Biochemist: What is the target, and where is its site?

Structural biologist: It is GX774_09790, a bacterial UPF0235 protein, or possibly one domain of it. The site spans several strands, neighbouring loops and the edge of a helix. All structures and binding effects here are computed predictions, not measurements.

Biochemist: The target sequence is: MKRNVHKPADGAATALLRVRVQPRASRSEITGWREGVLQVRLTAPPVEGAANAACTELLADTLKVAKSAITLVAGAKAREKSFRITGLTQAEAERRLNLILG

The starting binder, a nanobody numbered sequentially along its chain, is: QVQLQESGGGLVQPGGSLRLSCAASGSTSGITLMGWYRQPPGKQREWVATIIKDGLTFYADSVKGRFAISRDNAKNTVYLQMNDLKPEDTAVYYCNAYANDEYSWGQGTQVTVSS

Predicted complex (target, then binder):
Amino acid sequence: MKRNVHKPADGAATALLRVRVQPRASRSEITGWREGVLQVRLTAPPVEGAANAACTELLADTLKVAKSAITLVAGAKAREKSFRITGLTQAEAERRLNLILG
Amino acid sequence: QVQLQESGGGLVQPGGSLRLSCAASGSTSGITLMGWYRQPPGKQREWVATIIKDGLTFYADSVKGRFAISRDNAKNTVYLQMNDLKPEDTAVYYCNAYANDEYSWGQGTQVTVSS
């Protein structure tokens, strides 16, 4: 049993984040939870690749994981996106986000 | 376009079990994600569980260990097995799916846990 962090079967720890994106914001930030969906503002324009890459980068920085640990699994062309995060449990991912939200 | 139909809701006593079904029809070959949300009376909709294309499953902390999401690909149907039900599980349960660059939602099925 392993990994990552303190346990094996690593890569087994995964989380799913649903995110709603507001592009063209004055700054990039995570603003809270609504209806089980993390609300996120991005400076990036509302073009698919730019918003997706900016969201990945903000999540990686906030969660303290590599960008390669974050995979977009749904919502590439939608404002509501779902990301898989490898290396964190659901509880730990949410805990890190909630520390940022205060 | 994908259409979703939930079924299996009902009235059950605390500690009981129910299995919800969500049958997908239409352009189902592009489904990459299906999941369950619920809306308790007077509260916002909240996430319950998700299954993604490669079969990984994810759960809200409030249901982990009691609920299990599964999928039958031949029937394009996702299930939510709900065990050890509690009054706070009372809600309308909605299925959703991401396919063909958009999300689709069912109309919901009522689950009531009451003695």
């Amino acid at each position: 049993m392993k990994r990552n962090v303190h346990k094996p079967a690593d890569g087994a720890a995964t989380a799913l984040l649903r995110v709603r994106v507001q592009p063209r914001a004055s700054r990039s930030e995570i603003t809270g939870w609504r209806e089980g969906v993390l609300q996120v503002r991005l400076t990036a324009p509302p073009v698919e690749g730019a918003a997706n890459a900016a969201c990945t980068e903000l999540l990686a920085d906030t969660l303290k994981v590599a960008k390669s640990a974050i995979t977009l699994v749904a919502g590439a062309k939608a404002r509501e996106k779902s990301f898989r995060i490898t290396g964190l449990t659901q509880a730990e991912a949410e805990r890190r986000l909630n520390l940022i939200l205060g | 376009q994908v259409q979703l139909q939930e079924s299996g809701g009902g009235l059950v006593q605390p500690g009981g079990s129910l299995r919800l079904s969500c049958a997908a029809s239409g352009s189902t070959s592009g489904i990459t994600l299906m999941g369950w949300y619920r809306q308790p009376p007077g509260k916002q909709r909240e996430w319950v569980a998700t299954i993604i294309k490669d079969g990984l499953t994810f759960y809200a902390d409030s249901v982990k260990g009691r609920f299990a999401i599964s999928r039958d690909n031949a029937k394009n149907t996702v299930y939510l097995q709900m065990n050890d039900l509690k009054p706070e599980d009372t809600a309308v349960y909605y299925c959703n799916a991401y396919a063909n660059d958009e999300y689709s939602w069912g109309q919901g099925t009522q689950v009531t846990v009451s003695s």

Could swapping the binder's tyrosine 98 to phenylalanine tighten its hold?

Structural biologist: No, the predicted hold is far looser. In CDR3, Tyr98 rests against target Ala74 and Gly75 and hydrogen-bonds to the backbone of Gly75 and Ala76. Phenylalanine lacks the hydroxyl, which may be why no reliable binding pose emerges.

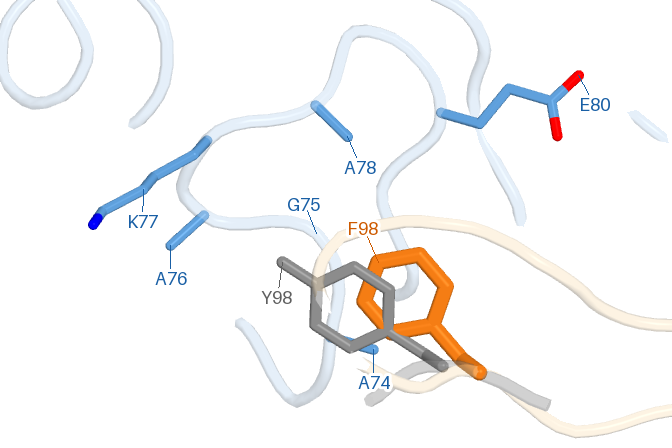
Tyrosine 98 to phenylalanine near target Ala74, Gly75 and Ala76, with the old side chain gray, the new orange and target residues blue. In every panel, a dashed line is a polar contact in that particular model; the text goes by what most predictions agree on, which may be fewer bonds.

Biochemist: After phenylalanine 58 to glutamine, how does the candidate compare with the best design so far?

Structural biologist: It is predicted to bind worse. This CDR2 ring covers target Thr14, Ala15, Leu16 and Arg84. Glutamine touches Leu16 and Gln90, and binder Ile52 now reaches Leu16, but that apparently cannot replace a broad aromatic face.

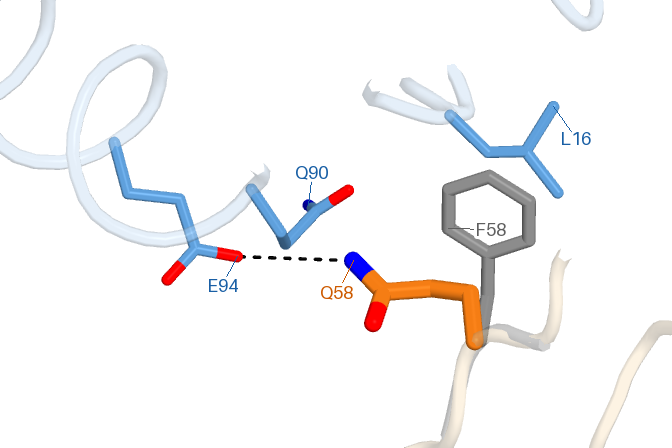
Phenylalanine 58 to glutamine, with target Leu16, Gln90 and Glu94.

Biochemist: Describe how the candidate with aspartate 54 to tyrosine binds.

Structural biologist: Much more weakly, by prediction. Asp54, in CDR2, forms a salt bridge with target Arg84. Tyrosine trades that charge for bulk, and the candidate finds no convincing placement.

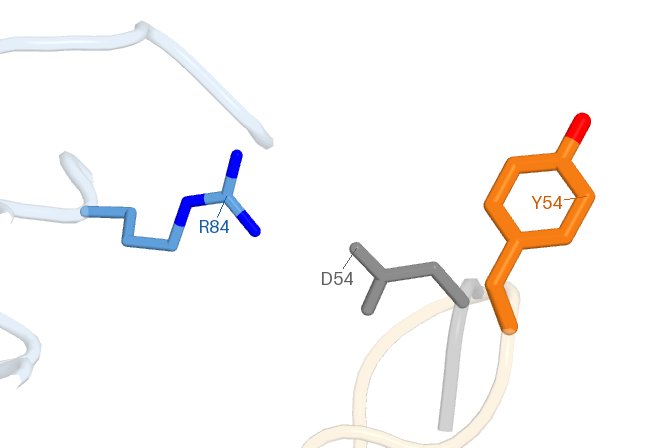
Aspartate 54 to tyrosine, with target Arg84.

Biochemist: Is threonine 32 to tyrosine deleterious?

Structural biologist: Yes, severely so in the model. Thr32, in CDR1, only grazes target Val73 and Ala74. A large ring may not fit there, though without a dependable pose that remains a guess.

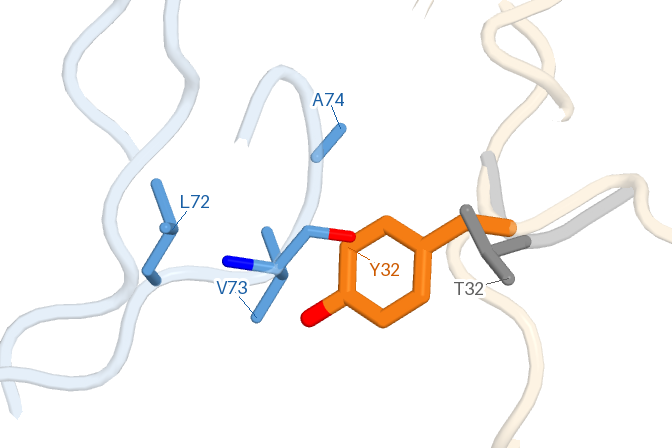
Threonine 32 to tyrosine, with target Leu72, Val73 and Ala74.

Biochemist: Evaluate aspartate 54 to alanine: better, worse or equivalent?

Structural biologist: A far worse predicted binder, with no trustworthy pose. Alanine cannot pair with target Arg84, and it is small, so bulk alone is unlikely to explain the tyrosine result.

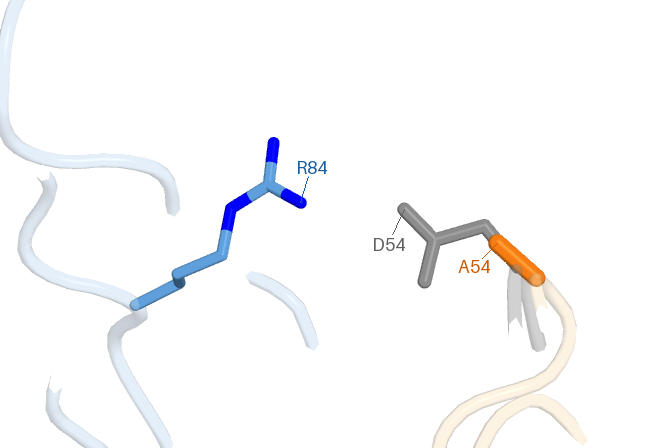
Aspartate 54 to alanine, with target Arg84.

Biochemist: Is aspartate 54 to asparagine bad news?

Structural biologist: Yes, predicted binding suffers badly, and the placement is again uncertain. Asparagine keeps nearly the same shape without the charge. Together, these swaps suggest that the starting design depends on a negative charge facing target Arg84.

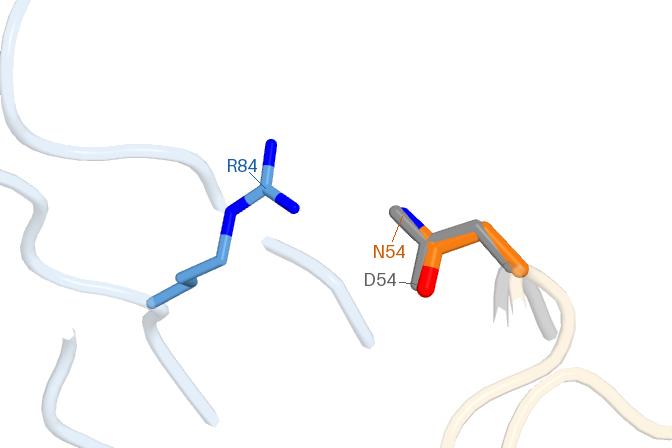
Aspartate 54 to asparagine, with target Arg84.

Biochemist: Could isoleucine 52 to methionine give a tighter hold?

Structural biologist: No, a much looser one is expected. Ile52, in CDR2, sits against target Val73, whereas the methionine candidate settles nowhere convincingly. Both side chains are hydrophobic, so isoleucine's compact, branched shape probably matters.

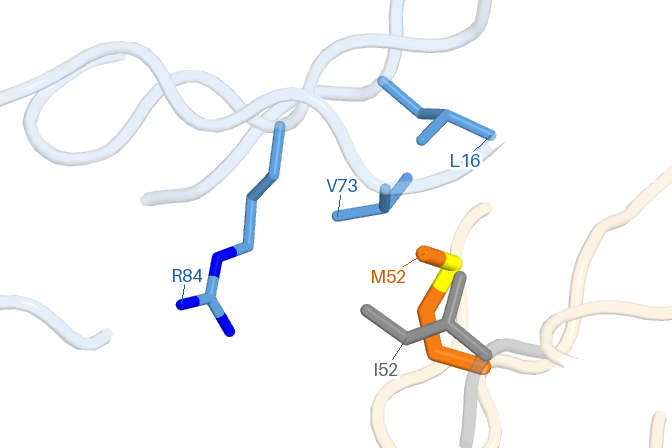
Isoleucine 52 to methionine, with target Leu16, Val73 and Arg84.

Biochemist: How does aspartate 101 to glycine compare?

Structural biologist: It binds worse in the prediction. Asp101, in CDR3, lies against target Lys77 and forms a salt bridge with it. Glycine keeps no lasting contact and may also loosen the loop. The starting design is still the best design so far.

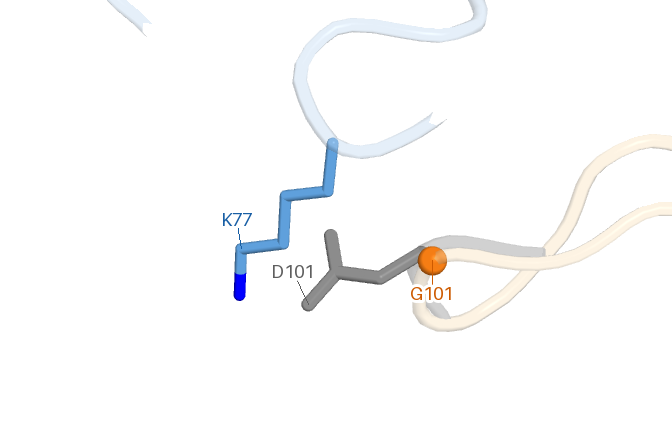
Aspartate 101 to glycine, with target Lys77.

Biochemist: And how does the candidate with lysine 53 to arginine bind?

Structural biologist: More tightly, as modelled, so it becomes the best design so far. Neither side chain at this CDR2 position makes lasting contact with the target, so the contacts do not explain the gain.

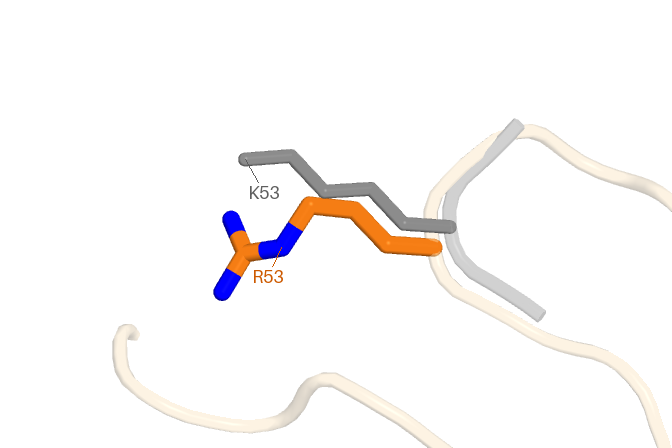
Lysine 53 to arginine, with no target residue close enough to draw.

Biochemist: With Arg53 in place, is aspartate 101 to glycine deleterious?

Structural biologist: Yes, the predicted loss is large. Glycine again removes the salt bridge to target Lys77, and this time no credible pose remains. Arg53 apparently cannot compensate.

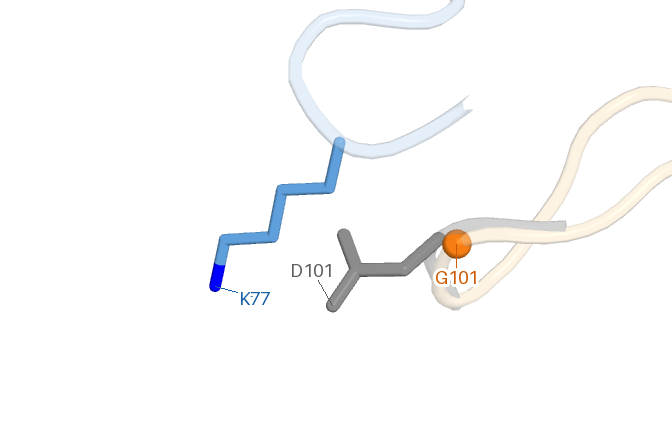
Aspartate 101 to glycine, with target Lys77.

Biochemist: Is methionine 34 to threonine better, worse or equivalent?

Structural biologist: Better, by prediction, and it joins Arg53 in the best design so far. Neither residue at this CDR1 position steadily touches the target, but binder Asn96 gains a hydrogen bond to target Arg18. The smaller side chain may act indirectly, by letting its neighbours settle differently.

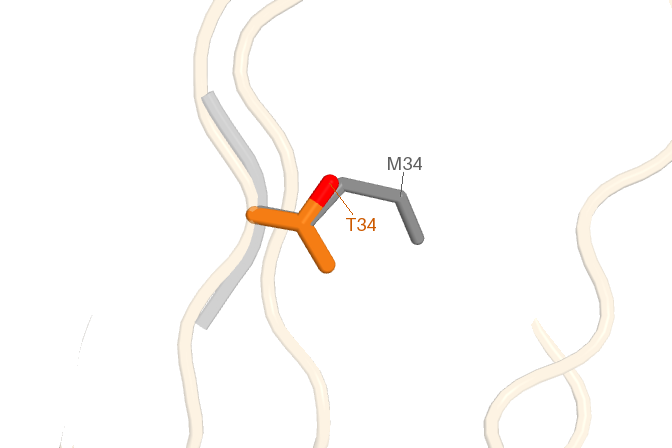
Methionine 34 to threonine, with no target residue close enough to draw.

Biochemist: Is threonine 32 to glutamate bad news?

Structural biologist: No, computed binding is about the same, and Thr32 stays. Glutamate brushes target Val73 and Ala74, as threonine does, plus Gly75, without finding a charged partner. This peripheral position seems to tolerate a flexible side chain, although the tyrosine ring fared poorly in the starting design.

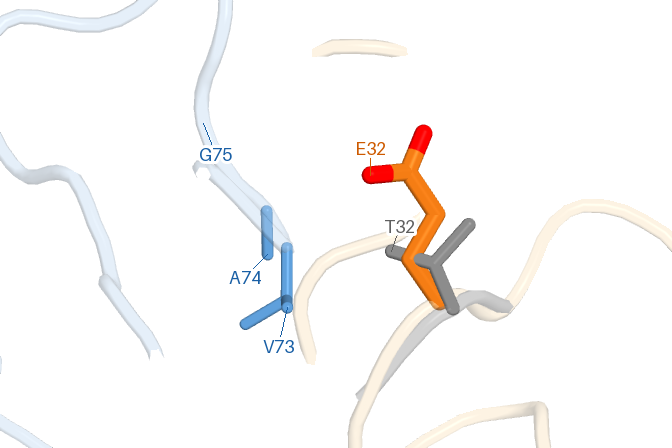
Threonine 32 to glutamate, with target Val73, Ala74 and Gly75.

Biochemist: With Arg53 and Thr34 present, could tyrosine 98 to phenylalanine tighten the hold?

Structural biologist: No, the modelled hold is far looser. Phenylalanine keeps the contacts with target Ala74 and Gly75 and adds Ala78, but binder Asp101 loses its salt bridge to Lys77. Tyr98 no longer shows its backbone hydrogen bonds in the best design so far, so those cannot be the whole story. The hydroxyl may help position CDR3.

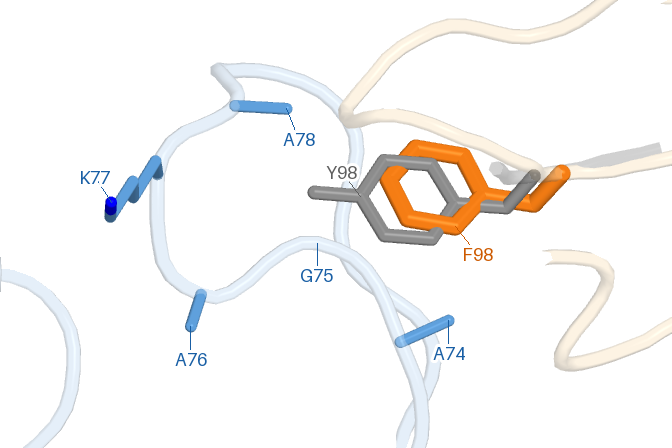
Tyrosine 98 to phenylalanine, with target Ala74, Gly75, Lys77 and Ala78.

Biochemist: How does threonine 50 to alanine compare?

Structural biologist: It is expected to bind worse. Thr50, in CDR2, nestles against target Leu16, which alanine hardly reaches. Binder Thr32 gains a hydrogen bond to the Val73 backbone, but Asn96 loses its bond to Arg18. Threonine's extra volume probably helps seat the binder.

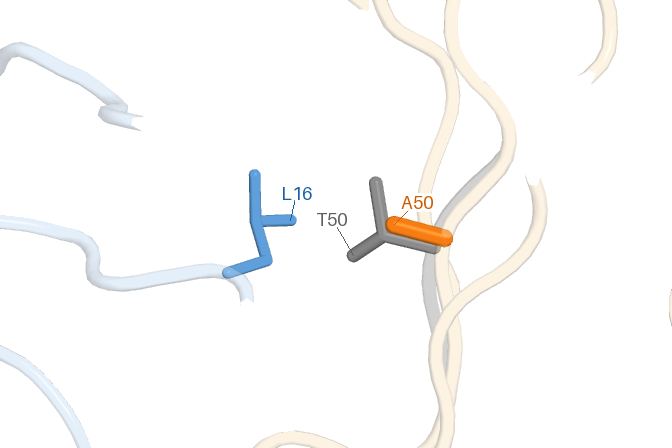
Threonine 50 to alanine, with target Leu16.

Biochemist: Describe the binding after aspartate 101 to glutamine.

Structural biologist: It is predicted to be far weaker. Glutamine still touches target Lys77 but cannot form the salt bridge. Target Arg18 also loses its hydrogen bonds to binder Tyr37 and Asn96 and its packing with Tyr103, though it gains contact with Trp47. As with glycine, the missing charge is the likely cause, here seemingly shifting the wider interface.

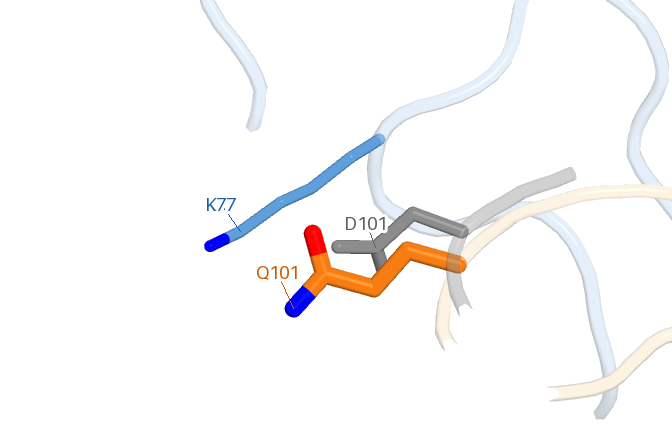
Aspartate 101 to glutamine, with target Lys77.

Biochemist: Is tyrosine 103 to valine deleterious?

Structural biologist: Yes, strongly, according to the prediction. Tyr103, in CDR3, lies against target Arg18 and Glu80 and hydrogen-bonds to the Glu80 backbone. Valine offers neither the reach nor the hydroxyl, which plausibly explains why no reliable pose is found.

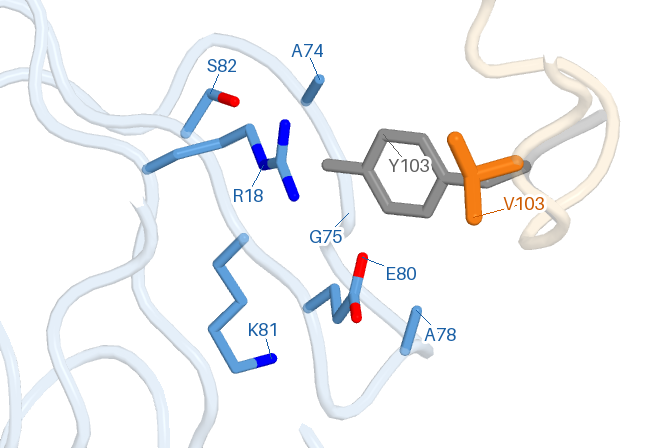
Tyrosine 103 to valine, with target Arg18, Glu80 and Ser82.

Biochemist: Which design is best overall?

Structural biologist: The one carrying lysine 53 to arginine and methionine 34 to threonine. Its interface is modelled with confidence, and it is predicted to bind far better than the start. Its sequence is: QVQLQESGGGLVQPGGSLRLSCAASGSTSGITLTGWYRQPPGKQREWVATIIRDGLTFYADSVKGRFAISRDNAKNTVYLQMNDLKPEDTAVYYCNAYANDEYSWGQGTQVTVSS

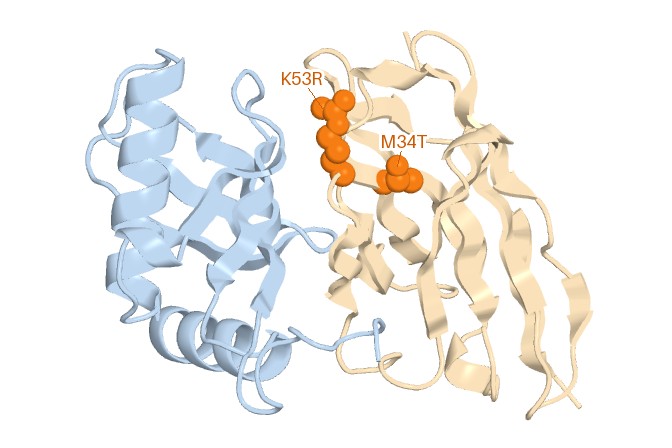
The final complex, target pale blue and binder pale orange, with the changed side chains Thr34 and Arg53 as orange spheres.

Biochemist: So what does this target want from a binder?

Structural biologist: The predictions favor an acidic side chain at binder position 101, facing target Lys77. They also favor keeping Asp54, although its salt bridge to Arg84 is not evident in the final model. They prefer aromatics: Phe58 over target Leu16 and its neighbours, Tyr98 with its hydroxyl beside Ala74 and Gly75, and Tyr103 against Arg18 and Glu80. Branched Thr50 and Ile52 suit target Leu16 and Val73, while binder Tyr37 and Asn96 hydrogen-bond to Arg18.

They argue against neutralizing either aspartate, replacing those rings, shrinking position 50, or putting methionine at 52 or tyrosine at 32. Both predicted gains come from positions without steady target contact, so the approach they favor is to preserve the contacting side chains and tune the residues beside them.